# Side-chain swaps in a nanobody modelled against a zinc-ribbon protein

Target, a zinc-ribbon 15 domain-containing protein from an unclassified Frigoribacterium: MFLLFGTSVRRTLLVTVVFICGYCDKNVPQRVEKLATRFTLFFVPLFTVRSRYTNQCSNCGGLTELTREQADRAVARQG

Starting binder, a nanobody (VHH) of 123 residues: QVQLQESGGGLVQAGGSLRLSCAASERDYDDDAVGWFRQAPGREREFLAQIHVFIDIRYYAESVKDRTTISRDNAKNTVYLEMNNLNADDTGIYFCAAKVGSSKYEASGWKYWGQGTQVTVSS

A model of the two together, with the target as the first chain:
């Protein structure tokens, strides 16, 4: 038996919002996700060490990193 | 109907910075994107940057992305373009334009255009 520690990334879909993609120029669904990096011990996540937010176009796969405020605006738009 | 008005152009020294404004007459569209273009004499109009009005997602042309910033001011319904480290090749007429929402899965076009503002970079 050996001690296992590290990090894991947990992805959460926050919202899907339709708007014009800046890469493919099509008005298509965009996936807004939160990526939480957590410290793990024996594969058990104990706490979050950082969070990132992304937007990905459903048509072309174009990926954009968002600030927390931008992600919050996308969620509020669903409103 | 959207009316766009650029401002902030003029003469700039090489190595300097510019800050252009694009004021919109009204805020009609949550899905709208506002972009900046430029056109040098004898050349085709060139895309510089685009911002989604509500969500604030920003896109940049690869050729200028490391010295260009697009932003907006919610209170004034205004979109800004900042560009640093200017050189003579940045001389041209700068235009703002707006896309409006289209049918899903169809390409959008730049429907509304401003009059343009001249930027001249001197050595």
């Amino acid at each position: 038996m050996f001690l296992l520690f590290g990090t894991s990334v947990r992805r959460t879909l926050l919202v899907t919002v339709v708007f014009i993609c800046g890469y493919c120029d099509k008005n298509v669904p965009q996936r807004v996700e939160k990526l939480a990096t957590r410290f793990t011990l024996f594969f058990v996540p104990l706490f979050t060490v950082r969070s990132r937010y992304t937007n990905q176009c459903s048509n072309c796969g174009g990926l954009t990193e968002l600030t927390r405020e931008q992600a919050d605006r996308a969620v509020a738009r669903q409103g | 109907q959207v009316q766009l008005q650029e401002s902030g152009g003029g003469l700039v020294q090489a190595g300097g910075s510019l800050r252009l404004s694009c004021a919109a007459s009204e805020r009609d569209y949550d899905d709208d994107a506002v972009g900046w273009f430029r056109q040098a004499p004898g050349r085709e109009r060139e895309f510089l940057a685009q911002i989604h009005v509500f969500i604030d997602i920003r896109y940049y042309a690869e050729s200028v992305k490391d010295r260009t910033t697009i932003s907006r001011d919610n209170a004034k319904n205004t979109v800004y373009l900042e560009m640093n480290n200017l050189n003579a090749d940045d001389t041209g007429i700068y235009f703002c334009a707006a896309k409006v929402g289209s049918s899903k899965y169809e390409a959008s076009g730049w429907k509304y255009w401003g009059q343009g503002t001249q930027v001249t970079v001197s050595s």

The site lay mainly along target residues Val18 to Pro29, where two stretches of strand flanked a loop from Gly22 to Cys24. It extended to the target's Asn55, Thr64 and Leu66 and to a helical surface bearing Gln70, Arg73, Ala74 and Arg77.

All structures and binding outcomes described here were computed, and none was measured by experiment. Each design was built from, and compared with, the best sequence so far, called the parent sequence. Numbering is sequential along each chain and follows no antibody scheme.

## Threonine in place of Ser102

The first design added a methyl branch at binder position 102 in CDR3. The starting binder could not be placed reliably on the target, so the serine had no assignable contacts. The predicted interaction with the target was unaffected. The variant's placement was also uncertain, and the swap was dropped.

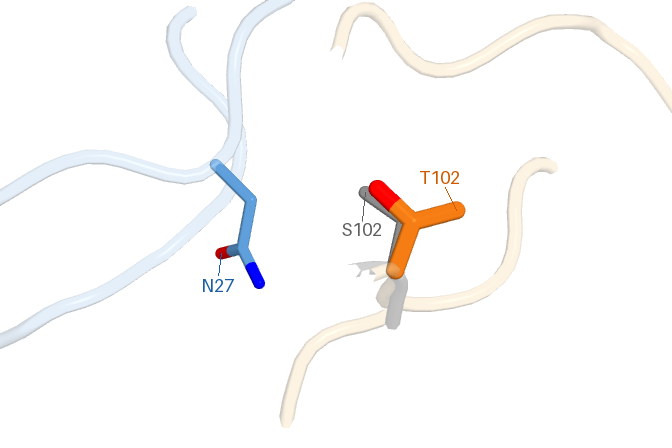
Threonine in place of binder Ser102 near target Asn27, with the old side chain gray, the new one orange and the target blue. The close-ups each come from a single predicted structure, whose polar contacts are dashed; only those that persist from model to model count as bonds in the text.

## Isoleucine in place of Ser102

The same CDR3 serine, still without defined partners, was replaced by a larger, nonpolar residue. By the model's reckoning, the variant was about as good a binder as the parent sequence. No clear binding mode emerged, and serine stayed.

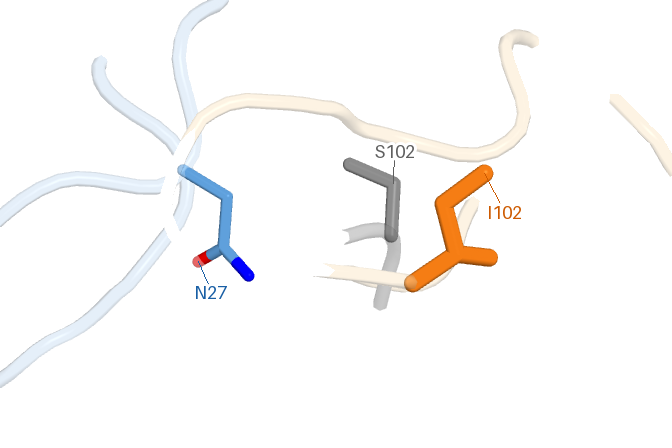
Isoleucine in place of binder Ser102, with target Asn27.

## Glutamine in place of Tyr105

This design exchanged an aromatic ring in CDR3, whose contacts were likewise unresolved, for a flexible amide. The binder bearing glutamine was predicted to engage the target about as tightly as the parent sequence did. With neither reliably docked, the comparison said little about the position. Tyrosine was retained.

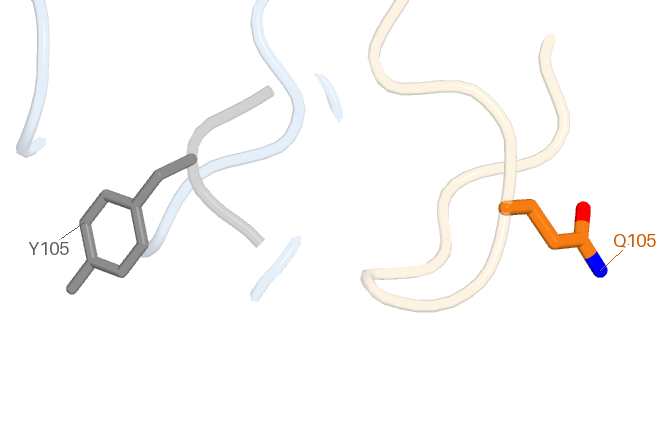
Glutamine in place of binder Tyr105, with the old binder laid onto the new pose and no target residue close enough to draw.

## Alanine in place of Ser108

The swap removed the hydroxyl from another CDR3 serine with no established contacts. The alanine variant was essentially no different from the parent sequence in computed binding. Its position on the target remained unsettled, and it was not kept.

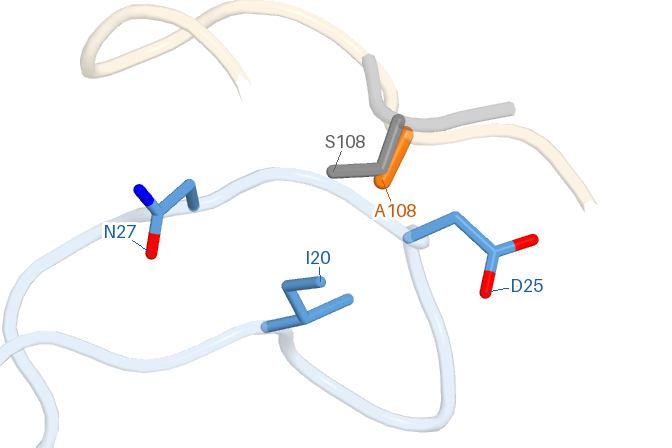
Alanine in place of binder Ser108, with target Ile20, Asp25 and Asn27.

## Asparagine in place of His52

In CDR2, a histidine with undetermined contacts gave way to a smaller amide. The predicted effect on binding, judged against the parent sequence, was an improvement. The binder now adopted a defined pose, with its Asn52 against target Phe19. The smaller side chain may have let CDR2 settle around that ring, although there was no reliable earlier pose for comparison. This design became the parent sequence.

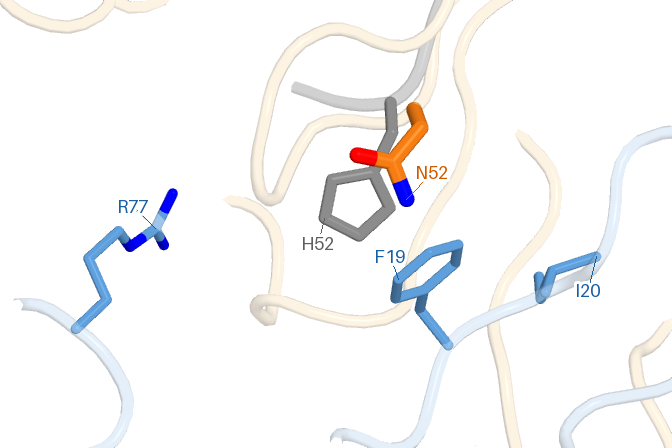
Asparagine in place of binder His52, with target Phe19, Ile20 and Arg77.

## Isoleucine in place of Ala107

This design enlarged a CDR3 alanine that rested on target Ile20. The change did not appreciably alter the binder's predicted affinity. Isoleucine lay against target Lys26 instead, and binder Glu106 gained a backbone-to-backbone hydrogen bond with target Asn27. The gains and the loss may have roughly cancelled, and the parent sequence stood.

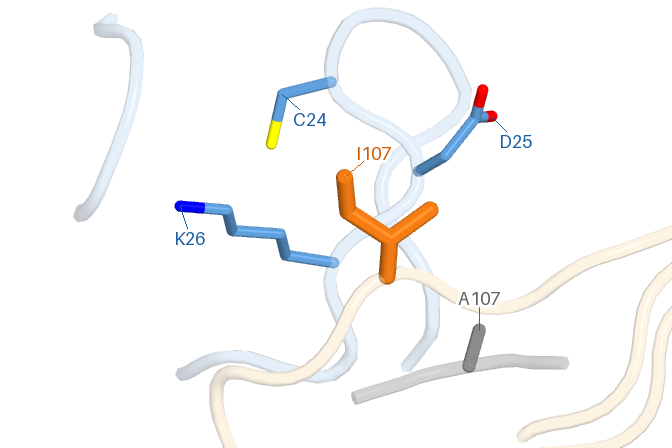
Isoleucine in place of binder Ala107, with target Cys24, Asp25 and Lys26 and the old binder laid onto the new pose.

## Phenylalanine in place of Tyr59

Binder Tyr59 in CDR2 lay against target Gly22 and Tyr23 and hydrogen-bonded to the backbone of that glycine. With its hydroxyl removed, the modelled interaction was unaffected. Phenylalanine lost the hydrogen bond but kept the ring contacts, suggesting that the hydroxyl contributed little. The swap was not adopted.

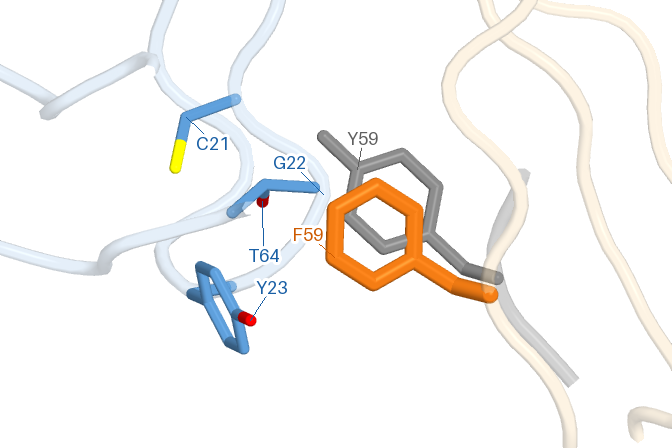
Phenylalanine in place of binder Tyr59, with target Cys21, Gly22, Tyr23 and Thr64.

## Leucine in place of Asp30 and Tyr59, aspartate in place of Ser102, serine in place of Tyr105

These swaps spanned all three CDRs. Binder Asp30 had formed a salt bridge with target Arg77, and binder Tyr59 had met the target loop at Gly22 and Tyr23. In CDR3, Ser102 had grazed target Asn27, while Tyr105 had bonded to that residue backbone to backbone and contacted target Val28.

By the model's reckoning, the variant was a far weaker binder than the parent sequence. It had no dependable pose and was discarded. Losing a salt bridge and two aromatic rings was a plausible cause, but no single swap could be blamed.

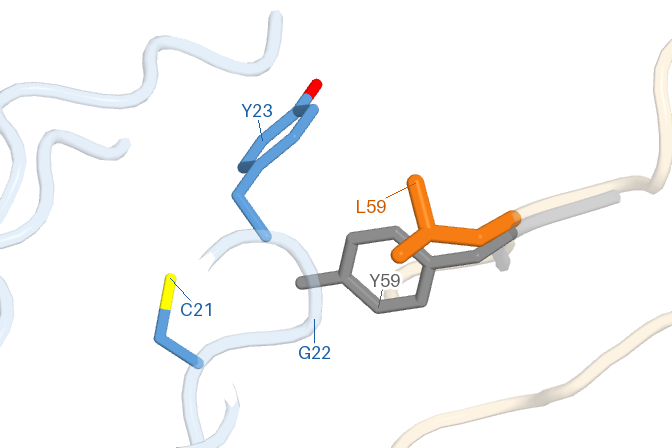
Leucine in place of binder Tyr59, with target Cys21, Gly22 and Tyr23.

## Tyrosine in place of Asp31 and Phe54, aspartate in place of Tyr59, serine in place of Gly101

In CDR1, Asp31 had touched target Phe19 and Asn27, hydrogen-bonding to the latter. In CDR2, Phe54 had contacted target Val17, Phe19, Ala74 and Arg77, with a backbone hydrogen bond to the arginine, and Tyr59 had covered target Gly22 and Tyr23. Gly101 in CDR3 had only brushed target Ile20 and Asn27.

The binder bearing these swaps was predicted to engage the target far less tightly than the parent sequence did. It could not be docked with confidence and was set aside. Added bulk or a charge in place of the ring at binder position 59 might have been responsible, but the effects were inseparable.

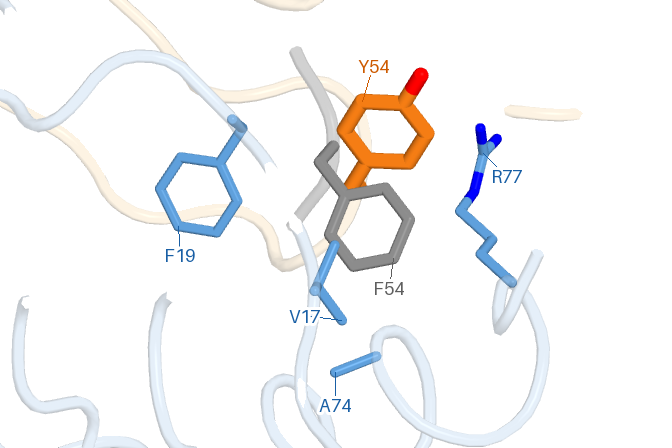
Tyrosine in place of binder Phe54, with target Val17, Phe19, Ala74 and Arg77.

## Glutamine in place of Lys99

This swap neutralized a CDR3 lysine that lay against target Asp25 and formed a salt bridge with it. The glutamine variant was a weaker predicted binder than the parent sequence, and its placement became uncertain. An amide can form hydrogen bonds but cannot balance a carboxylate's charge, so the ion pair probably helped to hold CDR3 on the target. Lysine was retained.

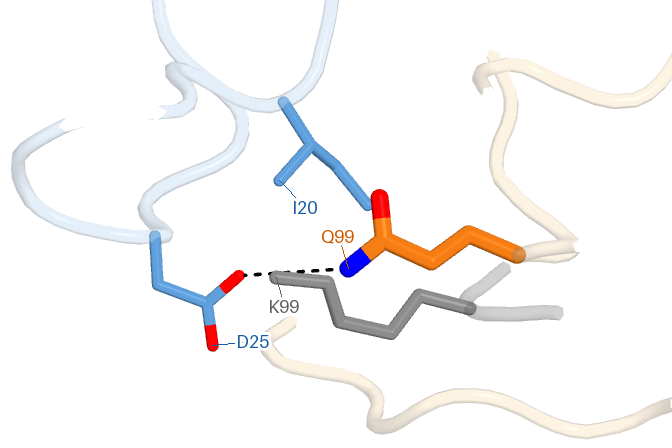
Glutamine in place of binder Lys99, with target Ile20 and Asp25.

## Isoleucine in place of Asp31

A nonpolar residue replaced the CDR1 aspartate that touched target Phe19 and hydrogen-bonded to target Asn27. The computed effect on binding was neutral. Isoleucine made no lasting contact, but neighbouring binder Asp32 now rested on target Ile20 and hydrogen-bonded to its backbone, which may have compensated. The parent sequence was unchanged.

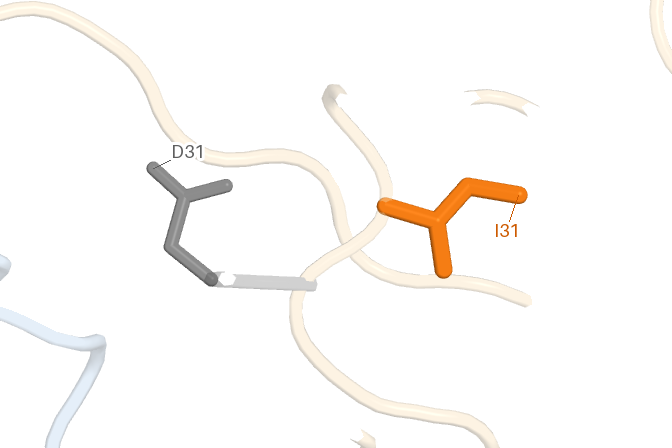
Isoleucine in place of binder Asp31, with the old binder laid onto the new pose and no target residue close enough to draw.

## Valine in place of Ile57, phenylalanine in place of Arg58 and Tyr105, aspartate in place of Gly101

In CDR2, Ile57 had nestled among target Phe19, Asn55, Thr64 and Leu66, and Arg58 had just reached target Gln70. In CDR3, Gly101 had skimmed target Ile20 and Asn27, and Tyr105 had met target Val28 and the backbone of target Asn27.

Together, the changes sharply decreased predicted affinity, leaving no reliable pose, and none was kept. Valine may have underfilled its niche, or aspartate may have disturbed a bend that relied on glycine's flexibility. This design isolated neither possibility.

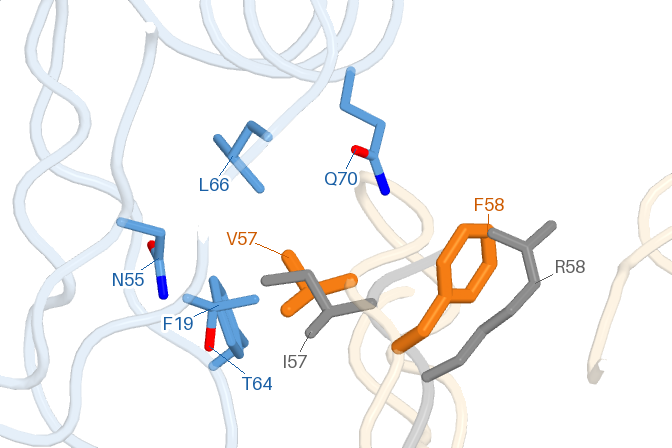
Valine and phenylalanine in place of binder Ile57 and Arg58, with target Phe19, Asn55, Thr64, Leu66 and Gln70.

## Methionine in place of Val34, glutamate in place of Asp56, arginine in place of Lys99, isoleucine in place of Ala107

Val34 in CDR1 had made no persistent target contact. Asp56 in CDR2 had formed a backbone hydrogen bond to target Gln70 and a salt bridge with target Arg73. In CDR3, Lys99 had paired with target Asp25, and Ala107 had touched target Ile20. The predicted interaction benefited from the combined swaps, and this design became the parent sequence.

Binder Glu56 kept both polar links and also lay along target Arg73. Binder Arg99 preserved its salt bridge and reached target Ile20, while binder Ile107 met target Lys26. The methionine had no steady partner. Elsewhere, binder Lys104 gained contact with target Val18, and binder Glu106 paired its backbone with that of target Asn27. Binder Asp31 lost its hold on target Asn27, as did binder Asn52 on target Phe19.

Longer side chains of the same charge may have added packing while preserving the ion pairs, although this comparison could not apportion the gain.

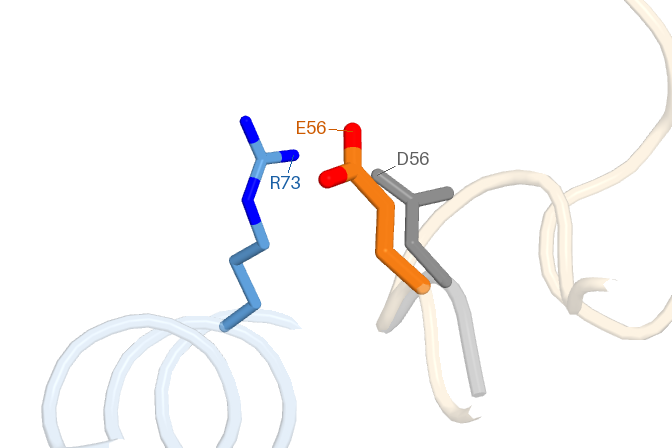
Glutamate in place of binder Asp56, with target Arg73.

## Leucine in place of Tyr105

A branched aliphatic residue replaced the CDR3 tyrosine, which now lay across target Val28 and Pro29 and shared a backbone hydrogen bond with target Asn27. By the model's reckoning, the variant was a much weaker binder than the parent sequence, and it was dropped.

Leucine made only glancing contact with target Asn27, and binder Lys104 left target Val18, although binder Tyr59 regained its bond to target Gly22. In the docked binder, the broad ring at position 105 probably helped to keep the CDR3 backbone aligned with the target strand.

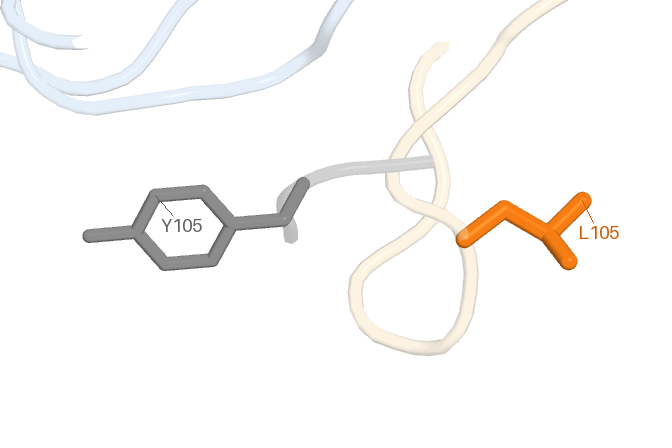
Leucine in place of binder Tyr105, with the old binder laid onto the new pose and no target residue close enough to draw.

## Asparagine in place of Tyr59

This design put a small amide where the CDR2 tyrosine covered target Cys21, Gly22 and Tyr23. The binder bearing asparagine was predicted to engage the target far less tightly than the parent sequence did. It lost its defined pose and was not kept. Since phenylalanine had been tolerated earlier, the ring was the likely requirement. Glycine leaves the backbone exposed, offering a surface that a flat ring can approach closely.

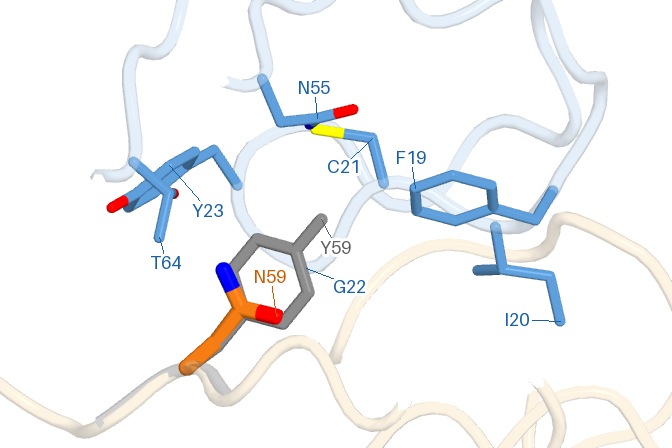
Asparagine in place of binder Tyr59, laid onto the earlier design's pose, with target Phe19 to Tyr23, Asn55 and Thr64.

## Tyrosine in place of Glu56

An uncharged aromatic residue replaced the CDR2 glutamate, which formed a salt bridge with target Arg73 and a backbone hydrogen bond to target Gln70. The variant was about level with the parent sequence in modelled binding. Tyrosine kept the backbone bond, rested against the arginine and hydrogen-bonded to it, apparently making up for the lost charge. Glutamate was carried forward.

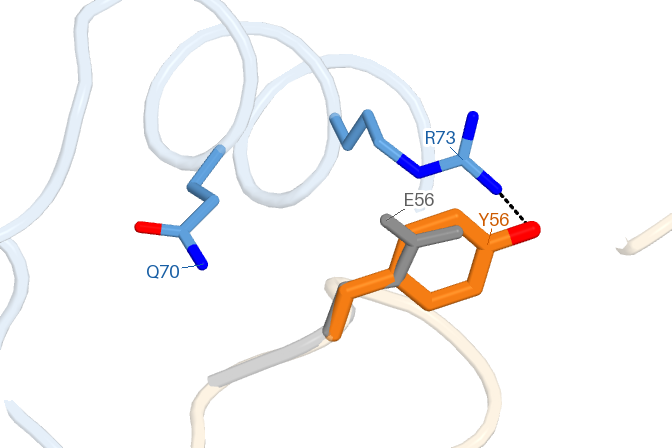
Tyrosine in place of binder Glu56, with target Gln70 and Arg73.

## Serine in place of Tyr29

The swap shrank a CDR1 residue that had no consistent contact with the target. Its predicted effect on binding was an improvement, and the design became the parent sequence. Serine made no steady contact either, while a backbone hydrogen bond to target Asn27 passed from binder Ser102 to binder Gly101. These contacts did not explain the gain, which may have arisen indirectly through loop shape.

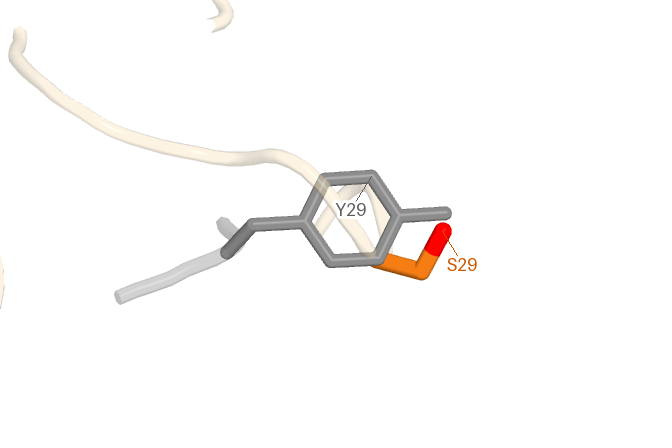
Serine in place of binder Tyr29, with the old binder laid onto the new pose and no target residue close enough to draw.

## Lysine in place of Arg99

This design restored the original CDR3 residue where arginine touched target Ile20 and paired with target Asp25. The change greatly decreased predicted affinity, and arginine stayed.

Lysine kept both interactions, but binder Asp32 lost its contacts with target Phe19 and Ile20, including its hydrogen bond. Binder Asp31 bonded to the backbone of target Ile20 instead, and binder Asn52 and Phe54 gained contacts with target Phe19 and Arg73, respectively. Charge alone therefore seemed insufficient, and arginine's broad guanidinium group may have supported a more favorable arrangement of CDR1.

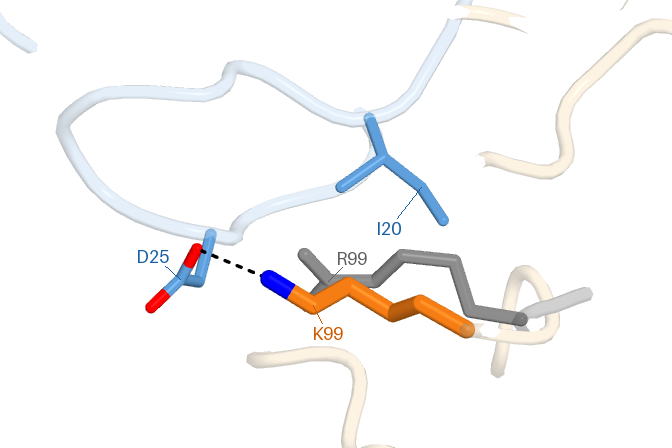
Lysine in place of binder Arg99, with target Ile20 and Asp25.

## Tyrosine in place of Ile55

A larger aromatic residue replaced the CDR2 isoleucine that sat against target Phe19 and Ala74. The predicted interaction suffered severely, and the swap was rejected.

Tyrosine kept both partners and also reached target Val17 and Arg77. Binder Gln50 gained a hydrogen bond to the backbone of target Ile20, binder Arg99 pressed against target Asp25, and the bond to target Asn27 moved from binder Gly101 back to Ser102. Binder Asp32 and Glu56 lost their packing against target Phe19 and Arg73, respectively. The ring may have crowded its neighbours out of position, but the contacts did not account for so large a decline.

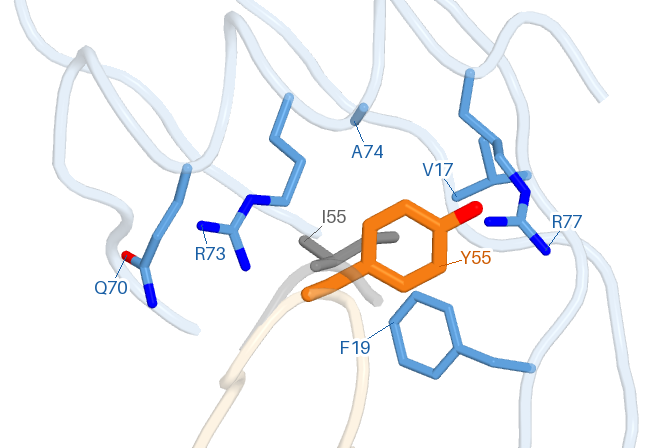
Tyrosine in place of binder Ile55, with target Val17, Phe19, Gln70, Arg73, Ala74 and Arg77.

## The best design

The best design carried serine in place of Tyr29, methionine in place of Val34, asparagine in place of His52, glutamate in place of Asp56, arginine in place of Lys99 and isoleucine in place of Ala107. It was predicted to bind far better than the starting nanobody, and its interface was modelled with confidence.

Final sequence: QVQLQESGGGLVQAGGSLRLSCAASERDSDDDAMGWFRQAPGREREFLAQINVFIEIRYYAESVKDRTTISRDNAKNTVYLEMNNLNADDTGIYFCAARVGSSKYEISGWKYWGQGTQVTVSS

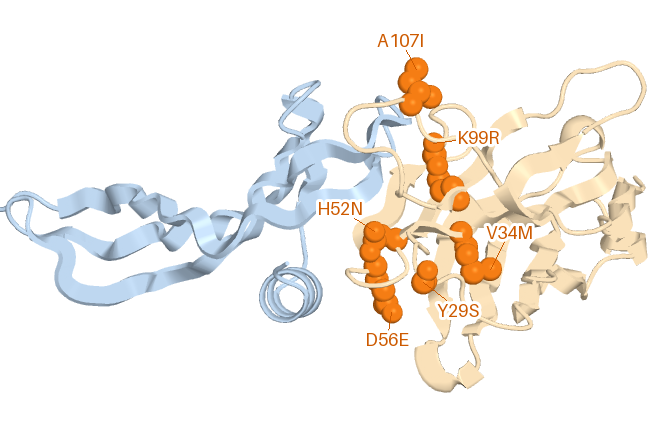
The whole final complex, with the target pale blue, the binder pale orange and side chains that differ from the start shown as orange spheres.

## What the predictions favored against this target

In CDR2, the predictions favored aliphatic side chains around target Phe19, supplied by binder Ile55 and Ile57, although the latter was never varied alone. They favored an aromatic ring at binder position 59 over target Gly22 and Tyr23, and asparagine over histidine at binder position 52. Binder Phe54 rested on target Arg77, and either glutamate or tyrosine served at binder position 56 against target Arg73.

In CDR3, they favored arginine at position 99, paired with target Asp25, and tyrosine at position 105 over target Val28 and Pro29. Backbone hydrogen bonds tied binder Gly101, Tyr105 and Glu106 to target Asn27, and binder Ser108 to target Asp25. In CDR1, Asp32 bonded to the backbone of target Ile20, and serine was preferred to tyrosine at position 29 despite making no steady contact.

The binder changes that the predictions argued against were loss of the ring at position 59 or 105, a neutral amide or even lysine at position 99, and a bulky tyrosine at position 55, where reaching more of the target came with much weaker predicted binding.